User: The target is a CBM20 domain-containing protein from the ciliate Stentor coeruleus, possibly just one domain of it, and the binder is an antibody Fv.

Target: MSKVDDIKPIKKSEPKKCRTKFLSELERLKKSPLYAKALEEVISIEKKKNAISSFEINFSVQFATLFGEKMAVVGGHEALGNWDPSRAVEMNWNDGNVWKCTVISESNMADIPYKYICIRGALVRWENGDNRIVDLKVGVRVGNKVKVTNEDVWKR

Starting design: VH: EVKLEESGAELVRPGASVTLSCAASGYTFPGLYMHWVKQPPVGGLEWIGTLDLSDGKTAYNQNFKGRATLTADKSSSTAYMELRSLTSEDSAVYYCTRLAWIRLPDGEQQLESYWGQGTSVTVSS VL: DIQMTQSPSSLSASLGGKVTITCQSSQDISELLGWYQHKPGKGPRLLIHYASESAPDIPSRFSGSGSGRDYSFSISNLEPEDTATYYCLQRNQKSATFGAGTKLELK

Modelled complex:
């Protein structure tokens, strides 16, 4: 048998007085300023281990495009080019005229406004309508990462 | 003004290859796309393939896949089409063409087509 | 591959009249369709793109319509210079397909 296989019934042989003293000292320690500080540090460490540190936004937009037209996403965040079309995140075309890209950022992406653009060489066409908003509340947490999938249709 | 100038007429034998060129001038915008179109003496127009000059990606009509090769020289803005294993059915006028978006004075964007003058290829024994 | 069925193959019409040409695609092409005019000895000329939008400097008597798989092109107030072969062209991100063409002659 390896090493730690038996749990003995405690029937005896521990004086009741020793056990009571042990529990009393444990309660005193839990109330001490040192224990409170140590507990606070443990809680802080656990919060850091569980903190969200990465944001993954999977953008998807349906728009029928000609060869030579390219879709991109632009928005009010550094990872989305800060509304500059020349710094927009280019998307990839897929069957069904669905354009996709994935943006990963260590900066918070909550409530970031964005729009799709159609790049036509040196010309850019913006989709109509209001800005879209990244909504992390519909995302899925995977470890320290939040993943959001947006499935949009081009607003003409 | 955008111009597409194609190479001169070709007379070739069956089984040979030919390379046609299409030189683009009069513009500086990125994302140039060149299409190649066949006009046979009888029948309608047929798309051969497309080349994206910015990254070299191509797409081909299945009727020409394996026989046609589209390439480009970015420094001279010239596109090339090599057509191999020529037969008399390949005797035709071959066009290079592209579509370009332009901005009108009122700010609206419109699609404009540009075509070369055509290159005659004659395949005869 | 997407197939385009263009009809009719030829037309005769009178000056000042109106003609309509149709194209049907083998699948939904999302209005990614152009109409071209082709005269002998010249390269084709784009008239209509996105099924219904005019190219630059095209007279309003040229018009297009349609959606899904069914598309139409019309010329009104026919003029002698409208004698040509007309093609629909589907193109998307992967491919392009011409219709067989419609030869228009004015009487």
């Amino acid at each position: 048998m390896s090493k730690v296989d038996d749990i003995k019934p405690i029937k005896k042989s521990e004086p009741k007085k020793c056990r009571t003293k042990f529990l009393s000292e444990l309660e005193r320690l839990k109330k001490s300023p040192l224990y409170a500080k140590a507990l606070e540090e443990v809680i802080s460490i656990e919060k850091k281990k569980n903190a969200i540190s990465s944001f993954e936004i999977n953008f998807s937009v349906q728009f029928a495009t000609l060869f030579g037209e390219k879709m991109a996403v632009v928005g009010g965040h550094e990872a989305l080019g800060n509304w500059d079309p020349s710094r927009a995140v280019e998307m990839n075309w897929n069957d069904g005229n669905v354009w996709k890209c994935t943006v990963i950022s260590e900066s918070n992406m909550a409530d970031i406004p964005y729009k799709y653009i159609c790049i036509r060489g040196a010309l850019v066409r913006w989709e109509n309508g209001d800005n879209r908003i990244v909504d992390l509340k519909v995302g899925v947490r995977v470890g320290n990462k939040v993943k959001v999938t947006n499935e949009d249709v081009w607003k003409r | 003004e955008v111009k597409l100038e194609e190479s001169g007429a070709e007379l070739v034998r069956p089984g040979a290859s030919v390379t046609l060129s299409c030189a683009a001038s009069g513009y500086t915008f990125p994302g140039l796309y060149m299409h190649w179109v066949k006009q046979p003496p009888v029948g309608g127009l047929e798309w051969i393939g497309t080349l994206d000059l910015s990254d070299g990606k191509t797409a081909y009509n299945q009727n020409f896949k394996g026989r046609a090769t589209l390439t480009a020289d970015k420094s001279s803005s010239t596109a090339y089409m090599e057509l191999r294993s020529l037969t008399s059915e390949d005797s035709a006028v071959y066009y290079c063409t592209r579509l370009a978006w332009i901005r009108l004075p009122d700010g609206e964007q419109q699609l404009e087509s540009y075509w070369g003058q055509g290159t005659s290829v004659t395949v005869s024994s | 591959d997407i197939q385009m069925t263009q009809s009719p193959s030829s037309l005769s019409a009178s000056l000042g009249g109106k003609v309509t040409i149709t194209c049907q695609s083998s699948q939904d092409i999302s209005e990614l369709l152009g109409w071209y005019q082709h005269k002998p000895g010249k390269g084709p000329r784009l008239l209509i793109h996105y099924a219904s939008e005019s190219a630059p400097d095209i007279p309003s008597r040229f018009s297009g319509s349609g959606s899904g798989r069914d598309y139409s092109f019309s010329i009104s107030n026919l003029e002698p210079e409208d004698t040509a072969t007309y093609y629909c062209l589907q193109r998307n991100q992967k491919s392009a397909t011409f219709g067989a063409g419609t030869k228009l002659e004015l009487k």

Where does the antibody sit?

Model: It sits on the target loop from Ala64 to Glu69 and on nearby residues, including Trp93, Asp95, Trp99, Arg120 and Leu123. Every structure and binding outcome here is a computed prediction, not an experimental measurement. H: and L: mark the antibody's heavy and light chains, target residues have no prefix, and numbering is sequential along each chain.

User: Step 1 is H:Ser54Asp/H:Arg103Leu/L:Arg91Gln. How is it expected to bind relative to the start?

Model: Likely better, and it becomes the current lead. In CDR-H3, H:Leu103 rests against Leu123 as the arginine did, a natural hydrophobic pairing. In CDR-L3, L:Gln91 likewise keeps the contact with Leu66 while shedding a charge. H:Ser54 in CDR-H2 only grazed Lys70, and the aspartate has no stable partner here. Elsewhere, H:Asp55 gains a salt bridge to Lys70 and H:Trp101 a hydrogen bond to Glu69. Removing charges beside leucines may help, but no replacement is isolated.

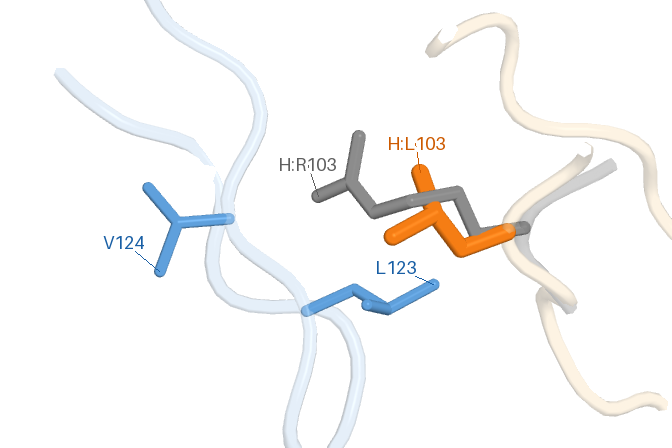
H:Arg103Leu beside Leu123 and Val124, with the old side chain gray, the new one orange and target residues blue. Throughout, dashed lines are the polar contacts of just the one model drawn; the text counts only contacts that most of the models share.

User: Is H:Pro30Ser/H:Tyr33Asn/H:Asp52Pro predicted to be an improvement or a regression?

Model: Neither; it performs on par, so the lead stays. In CDR-H1, serine gives up H:Pro30's packing on Gly121 and Ala122. H:Tyr33 lay against Phe67 and Gly68, whereas asparagine touches Phe67 and hydrogen-bonds to its backbone. In CDR-H2, proline loses H:Asp52's salt bridge to Lys70 and most of its contact with Phe67. Either those contacts are dispensable here, or gains and losses cancel.

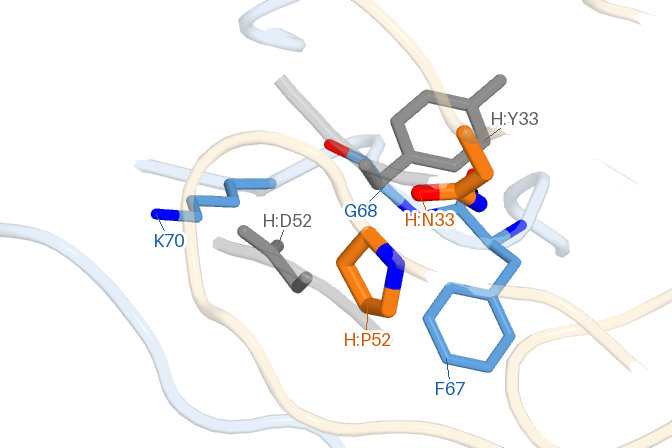
H:Tyr33Asn and H:Asp52Pro with Phe67, Gly68 and Lys70.

User: Is the computed effect of H:Leu103Tyr/L:Tyr50Leu/L:Gln93Ser on affinity positive, negative or null?

Model: Strongly negative, with no reliable pose, and the lead is unchanged. In the lead, L:Gln93 of CDR-L3 hydrogen-bonds to Thr65 and the backbone of Leu66 and Glu69, and lies against Trp93 and Trp99. Serine is probably too short to do all that. Leucine cannot make the hydrogen bond from L:Tyr50 in CDR-L2 to Glu69, and H:Tyr103 adds bulk where leucine met Leu123. Any of these could contribute.

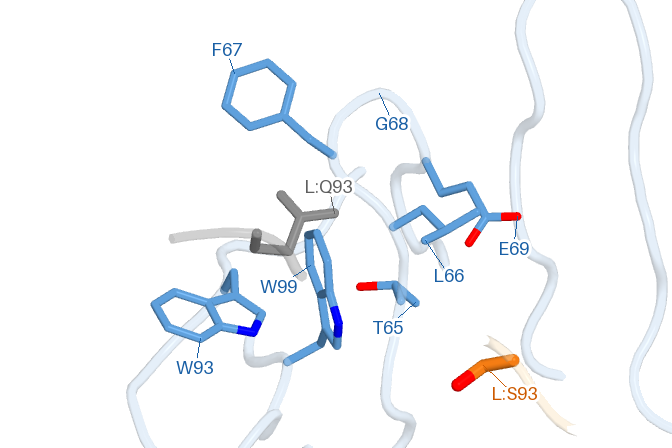
L:Gln93Ser superimposed on the lead, with Thr65 through Glu69, Trp93 and Trp99.

User: What binding is expected from H:Thr50Leu/L:Leu32Ile/L:Tyr50Gln?

Model: Likely weaker than the lead's, so it is dropped. H:Leu50 in CDR-H2 still meets Phe67, and L:Ile32 in CDR-L1 still covers Ala64, Thr65 and Leu66. L:Gln50, however, loses the tyrosine's bond to Glu69 and only brushes Leu66. H:Trp101 gains packing on Leu66 but loses it on Glu69, while the H:Asp52 contact with Phe67 and the H:Asp55 bridge to Lys70 disappear. Weaker engagement of Glu69 and Lys70 is a plausible cause.

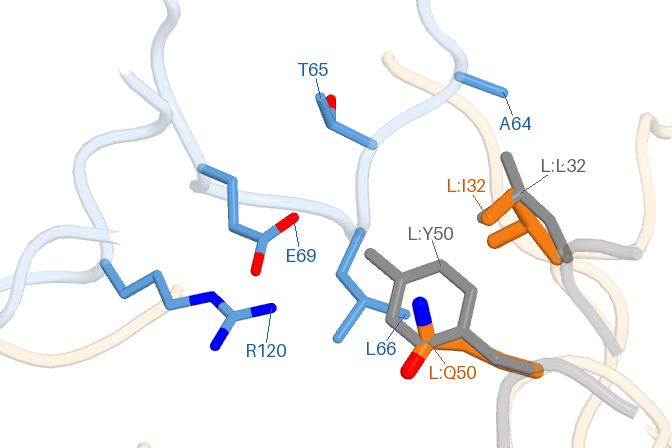
L:Leu32Ile and L:Tyr50Gln with Ala64, Thr65, Leu66, Glu69 and Arg120.

User: Does H:Tyr33Thr come out as an improvement or a regression?

Model: An improvement in predicted binding, and it is carried forward. Threonine keeps the contact with Phe67 and gives up Gly68. Its neighbour H:Leu32 now settles against Gly68, Glu69 and Arg120, although L:Gln91 loses its packing on Leu66. The smaller side chain seems to let CDR-H1 fit more closely. Asparagine brought no net gain in step 2, but other replacements accompanied it.

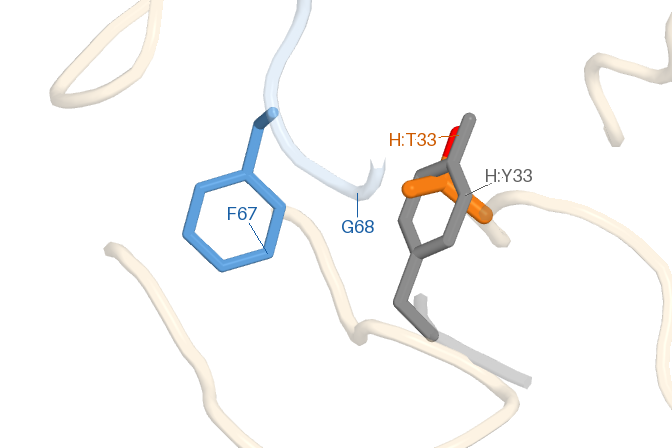
H:Tyr33Thr beside Phe67 and Gly68.

User: What effect is H:Trp101Tyr predicted to have on affinity?

Model: Essentially none, so the lead keeps tryptophan. Both side chains at this CDR-H3 position hydrogen-bond to Glu69 and pack against Glu69 and Arg120. Each offers an aromatic ring and a hydrogen-bond donor, which probably makes them interchangeable.

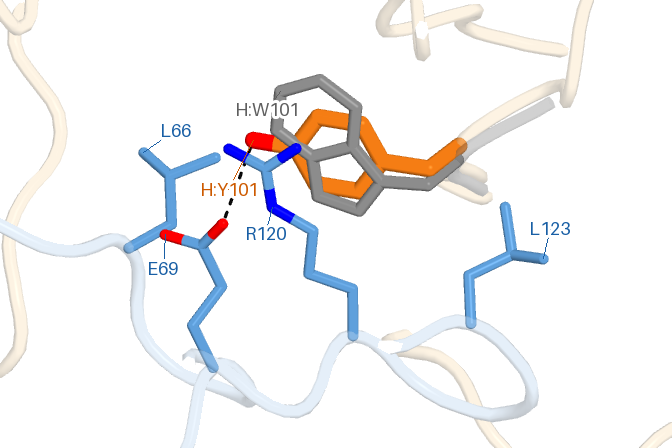
H:Trp101Tyr among Leu66, Glu69, Arg120 and Leu123.

User: How should H:Asp54Tyr/H:Asp55Leu/L:Glu53Phe bind relative to the current lead?

Model: Likely worse, and it is set aside. In this lead, both H:Asp54 and H:Asp55 form salt bridges with Lys70. The tyrosine finds no lasting contact, the leucine hardly reaches Lys70, and H:Asp52 loses its bridge too. H:Leu32 also leaves Glu69. In CDR-L2, phenylalanine loses the faint contact L:Glu53 had with Arg156. The likeliest explanation is that Lys70 is left without acidic partners.

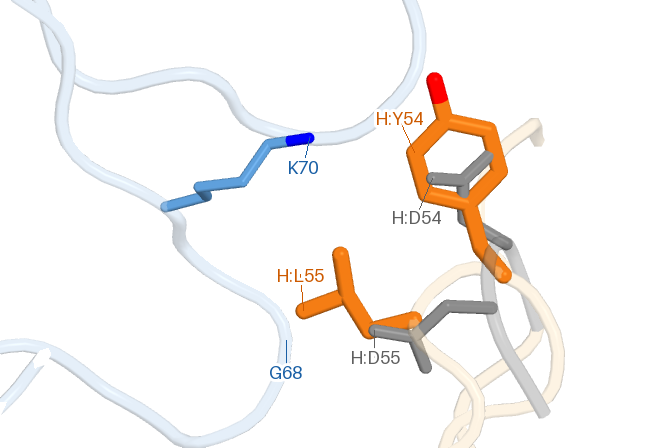
H:Asp54Tyr and H:Asp55Leu near Gly68 and Lys70.

User: Is H:Gly31Ala a predicted improvement or regression?

Model: Neither, and the lead stands. This CDR-H1 glycine only skims Gly121, and alanine makes no consistent contact. At the rim of the interface, an added methyl group apparently matters little.

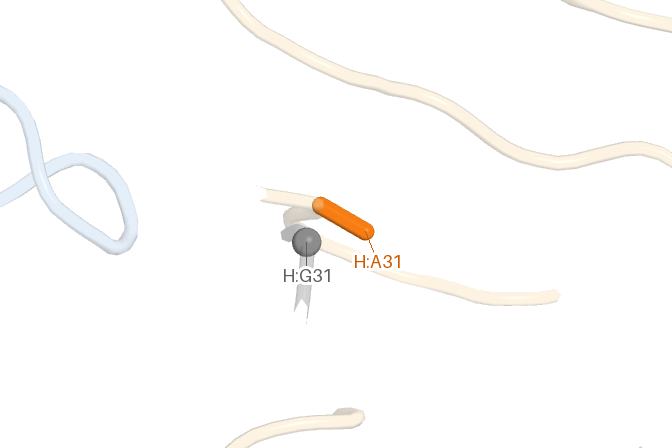
H:Gly31Ala, with no target residue close enough to be drawn.

User: Is the modelled effect of H:Trp101Tyr/H:Gln110Arg/L:Tyr50Arg positive, negative or null?

Model: Positive, and this becomes the current lead. H:Tyr101 preserves the contacts with Glu69 and Arg120, and neither residue at H:110 in CDR-H3 steadily touches the target. L:Tyr50 had by now shifted to packing and hydrogen-bonding with Arg156. Arginine instead forms a salt bridge with Glu69, hydrogen-bonds to the Ala64 backbone and lies against Phe63, despite the like charges of Arg120 and Arg156 nearby. Since H:Trp101Tyr alone was neutral, L:Arg50 is the plausible source of the gain, though this step does not isolate it.

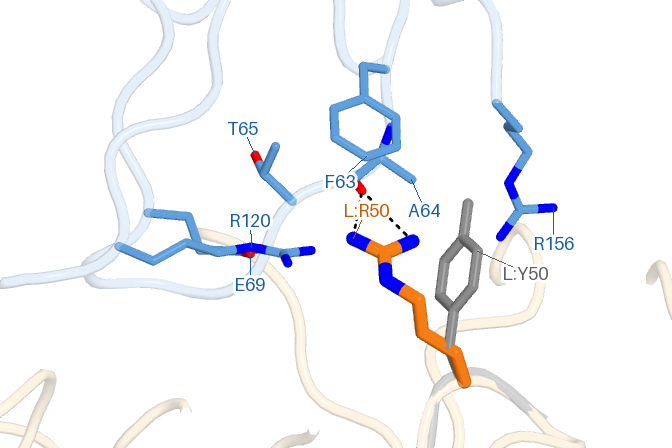
L:Tyr50Arg with Phe63, Ala64, Thr65, Glu69, Arg120 and Arg156.

User: What is the expected binding outcome of L:Gln93Asp?

Model: Likely far worse, with no dependable pose, so glutamine stays. Its amide can both donate and accept hydrogen bonds, suiting Thr65 and the backbone of Leu66 and Glu69. Aspartate is shorter, cannot donate, and would bring a charge against Trp93 and Trp99. This single replacement suggests that reach and neutral polarity matter here, which also fits the serine in step 3.

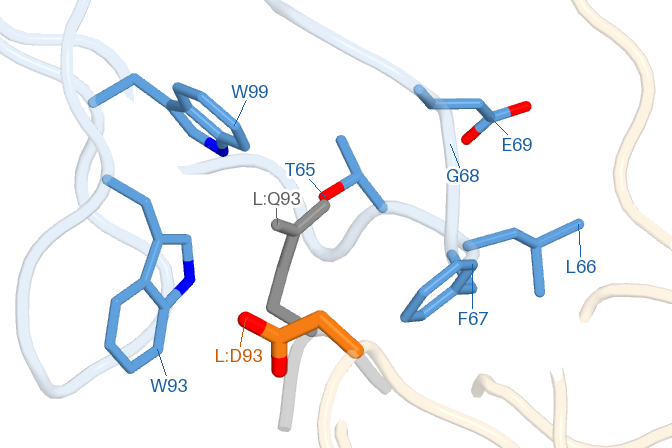
L:Gln93Asp with Thr65 through Glu69, Trp93 and Trp99.

User: Does H:Leu103Ala/H:Leu111Phe/L:Leu32Trp improve or worsen predicted binding?

Model: It worsens it greatly and is not kept. In the lead, these leucines cover Leu123, Leu66, and Ala64 with Thr65, respectively. The variant adopts a different pose: H:Ala103 lies against Trp83, Lys115 and Trp126, with backbone hydrogen bonds to Lys115 and Asn131, L:Trp32 meets Pro113, and H:Phe111 has no stable partner. Shrinking one leucine and enlarging the others may spoil the original fit, and the new contacts do not appear to compensate.

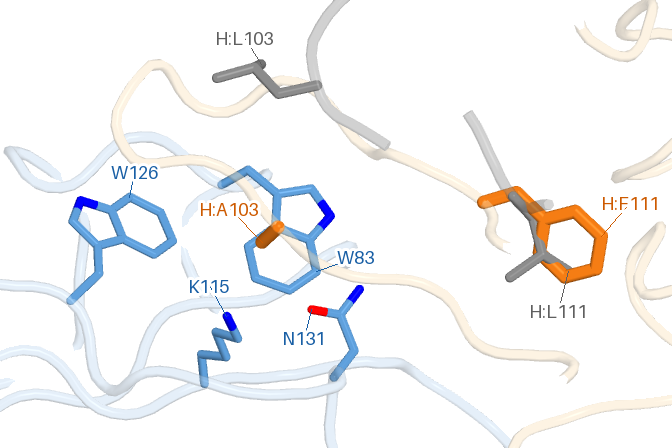
H:Leu103Ala and H:Leu111Phe in superimposed designs, with Trp83, Lys115, Trp126 and Asn131.

User: Is the predicted effect of L:Arg50Ala on affinity positive, negative or null?

Model: Strongly negative, with no credible pose, so arginine remains. Alanine cannot bridge to Glu69, donate a side-chain hydrogen bond to Ala64 or plausibly reach Phe63. Those interactions seem to outweigh any repulsion from Arg120 and Arg156.

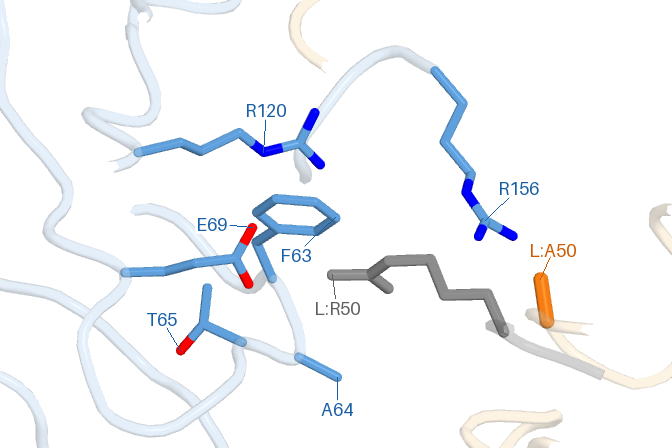
L:Arg50Ala superimposed on the lead, with Phe63, Ala64, Thr65, Glu69, Arg120 and Arg156.

User: How is L:Leu32Asn expected to compare with the lead?

Model: Its binding is likely much impaired, so leucine is retained. Asparagine still touches Ala64 but trades packing on Thr65 for a hydrogen bond to its backbone, and H:Asp54 loses its bridge to Lys70. Burying a polar amide may cost more than the bond returns, though these modest contact changes do not fully explain so large a drop.

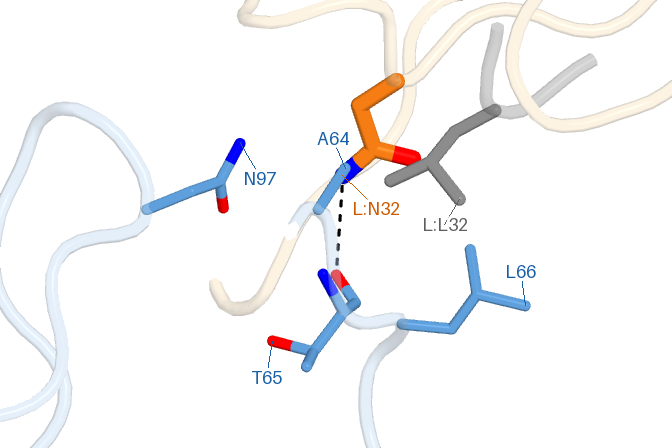
L:Leu32Asn with Ala64, Thr65, Leu66 and Asn97.

User: Is H:Asp52Asn/H:Tyr101Lys/L:Gln91Leu computed as an improvement or a regression?

Model: A large regression, with no trustworthy pose, and the lead holds. Asparagine removes a charge that paired with Lys70. Lysine might suit Glu69, but it removes the ring lying against Arg120 and puts a like charge there. L:Gln91 had only a marginal contact with Leu66. Step 2 tolerated losing H:Asp52, so the lysine is a suspect, without being isolated.

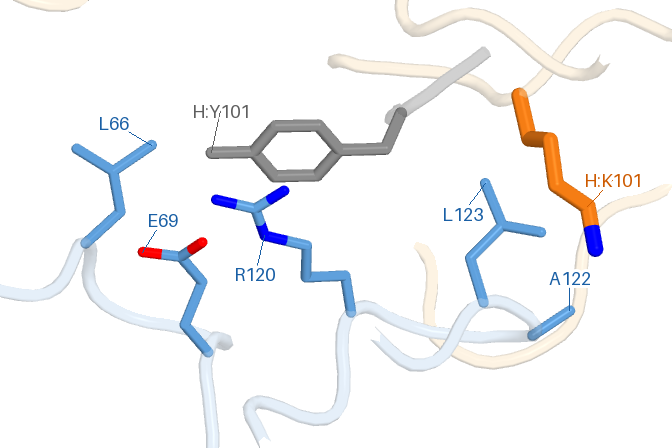
H:Tyr101Lys superimposed on the lead, with Leu66, Glu69, Arg120, Ala122 and Leu123.

User: What is the modelled effect of H:Thr50Trp/L:Leu32Phe/L:Arg50Tyr on affinity?

Model: Strongly negative; the pose is uncertain and nothing is carried forward. Large rings replace the threonine against Phe67 and the leucine against Ala64 and Thr65, and may crowd the target loop. L:Tyr50 also forfeits the salt bridge to Glu69. Earlier leads accommodated that tyrosine, so it is unlikely to be the whole explanation.

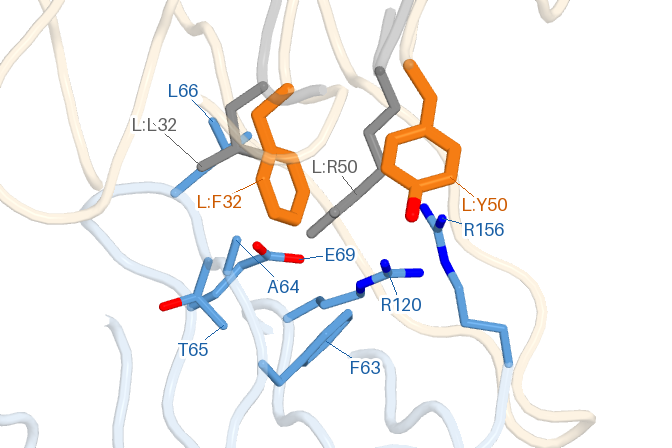
L:Arg50Tyr and L:Leu32Phe superimposed on the lead, with Phe63 through Leu66, Glu69, Arg120 and Arg156.

User: What binding is expected from H:Thr58Tyr/L:Glu31Asp/L:Leu32Tyr?

Model: Likely far weaker, with no settled pose, so the lead is kept. H:Thr58 in CDR-H2 only grazed Phe67, and tyrosine adds bulk there. In CDR-L1, L:Glu31 bridged to Arg156, which the shorter aspartate may struggle to reach. L:Tyr32 may crowd Ala64 and Thr65. Every aromatic tried at L:32 belongs to a much poorer variant, though always alongside other replacements.

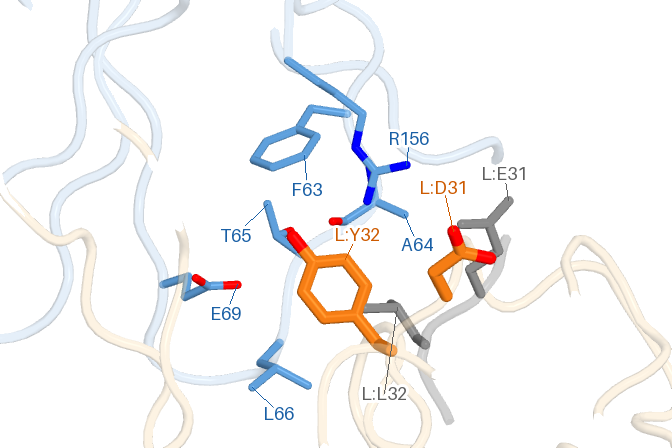
L:Leu32Tyr and L:Glu31Asp superimposed on the lead, with Phe63 through Leu66, Glu69 and Arg156.

User: Which design is best overall?

Model: The lead from step 9, which is predicted to bind far better than the start, with a confidently modelled interface. It carries H:Tyr33Thr/H:Ser54Asp/H:Trp101Tyr/H:Arg103Leu/H:Gln110Arg/L:Tyr50Arg/L:Arg91Gln.

Final design: VH: EVKLEESGAELVRPGASVTLSCAASGYTFPGLTMHWVKQPPVGGLEWIGTLDLDDGKTAYNQNFKGRATLTADKSSSTAYMELRSLTSEDSAVYYCTRLAYILLPDGEQRLESYWGQGTSVTVSS VL: DIQMTQSPSSLSASLGGKVTITCQSSQDISELLGWYQHKPGKGPRLLIHRASESAPDIPSRFSGSGSGRDYSFSISNLEPEDTATYYCLQQNQKSATFGAGTKLELK

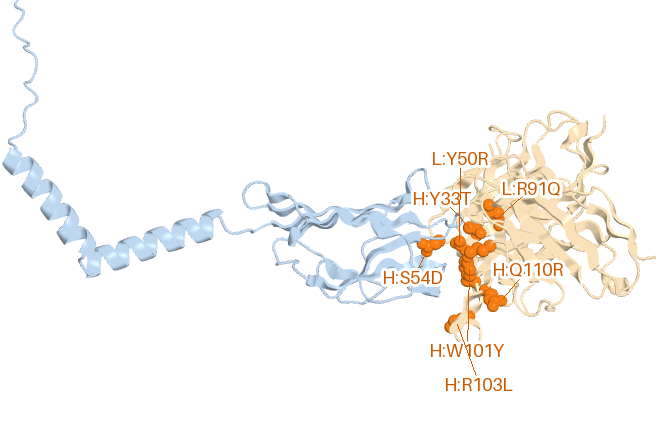
The whole final complex, with the target pale blue, the binder pale orange and side chains that differ from the start as orange spheres.

User: What does this target want from a binder?

Model: The predictions favor a close fit around Phe63 through Lys70. Single replacements give the clearest support to glutamine at L:93 for its hydrogen bonds, arginine at L:50 reaching Glu69, leucine at L:32 against Ala64 and Thr65, and a compact threonine at H:33 beside Phe67. Either tyrosine or tryptophan serves at H:101.

Less directly, they favor acidic residues at H:52, H:54 and H:55 around Lys70, and leucines at H:103 and H:111 against Leu123 and Leu66. H:Gln109, L:Asn92 and L:Lys94 hold Arg120, the Phe67 backbone and Asp95 in the model, but are never varied.

They disfavor aspartate at L:93, alanine at L:50 and asparagine at L:32. On evidence from combined replacements only, they also argue against aromatic bulk at L:32, lysine at H:101 and stripping the acidic partners from Lys70.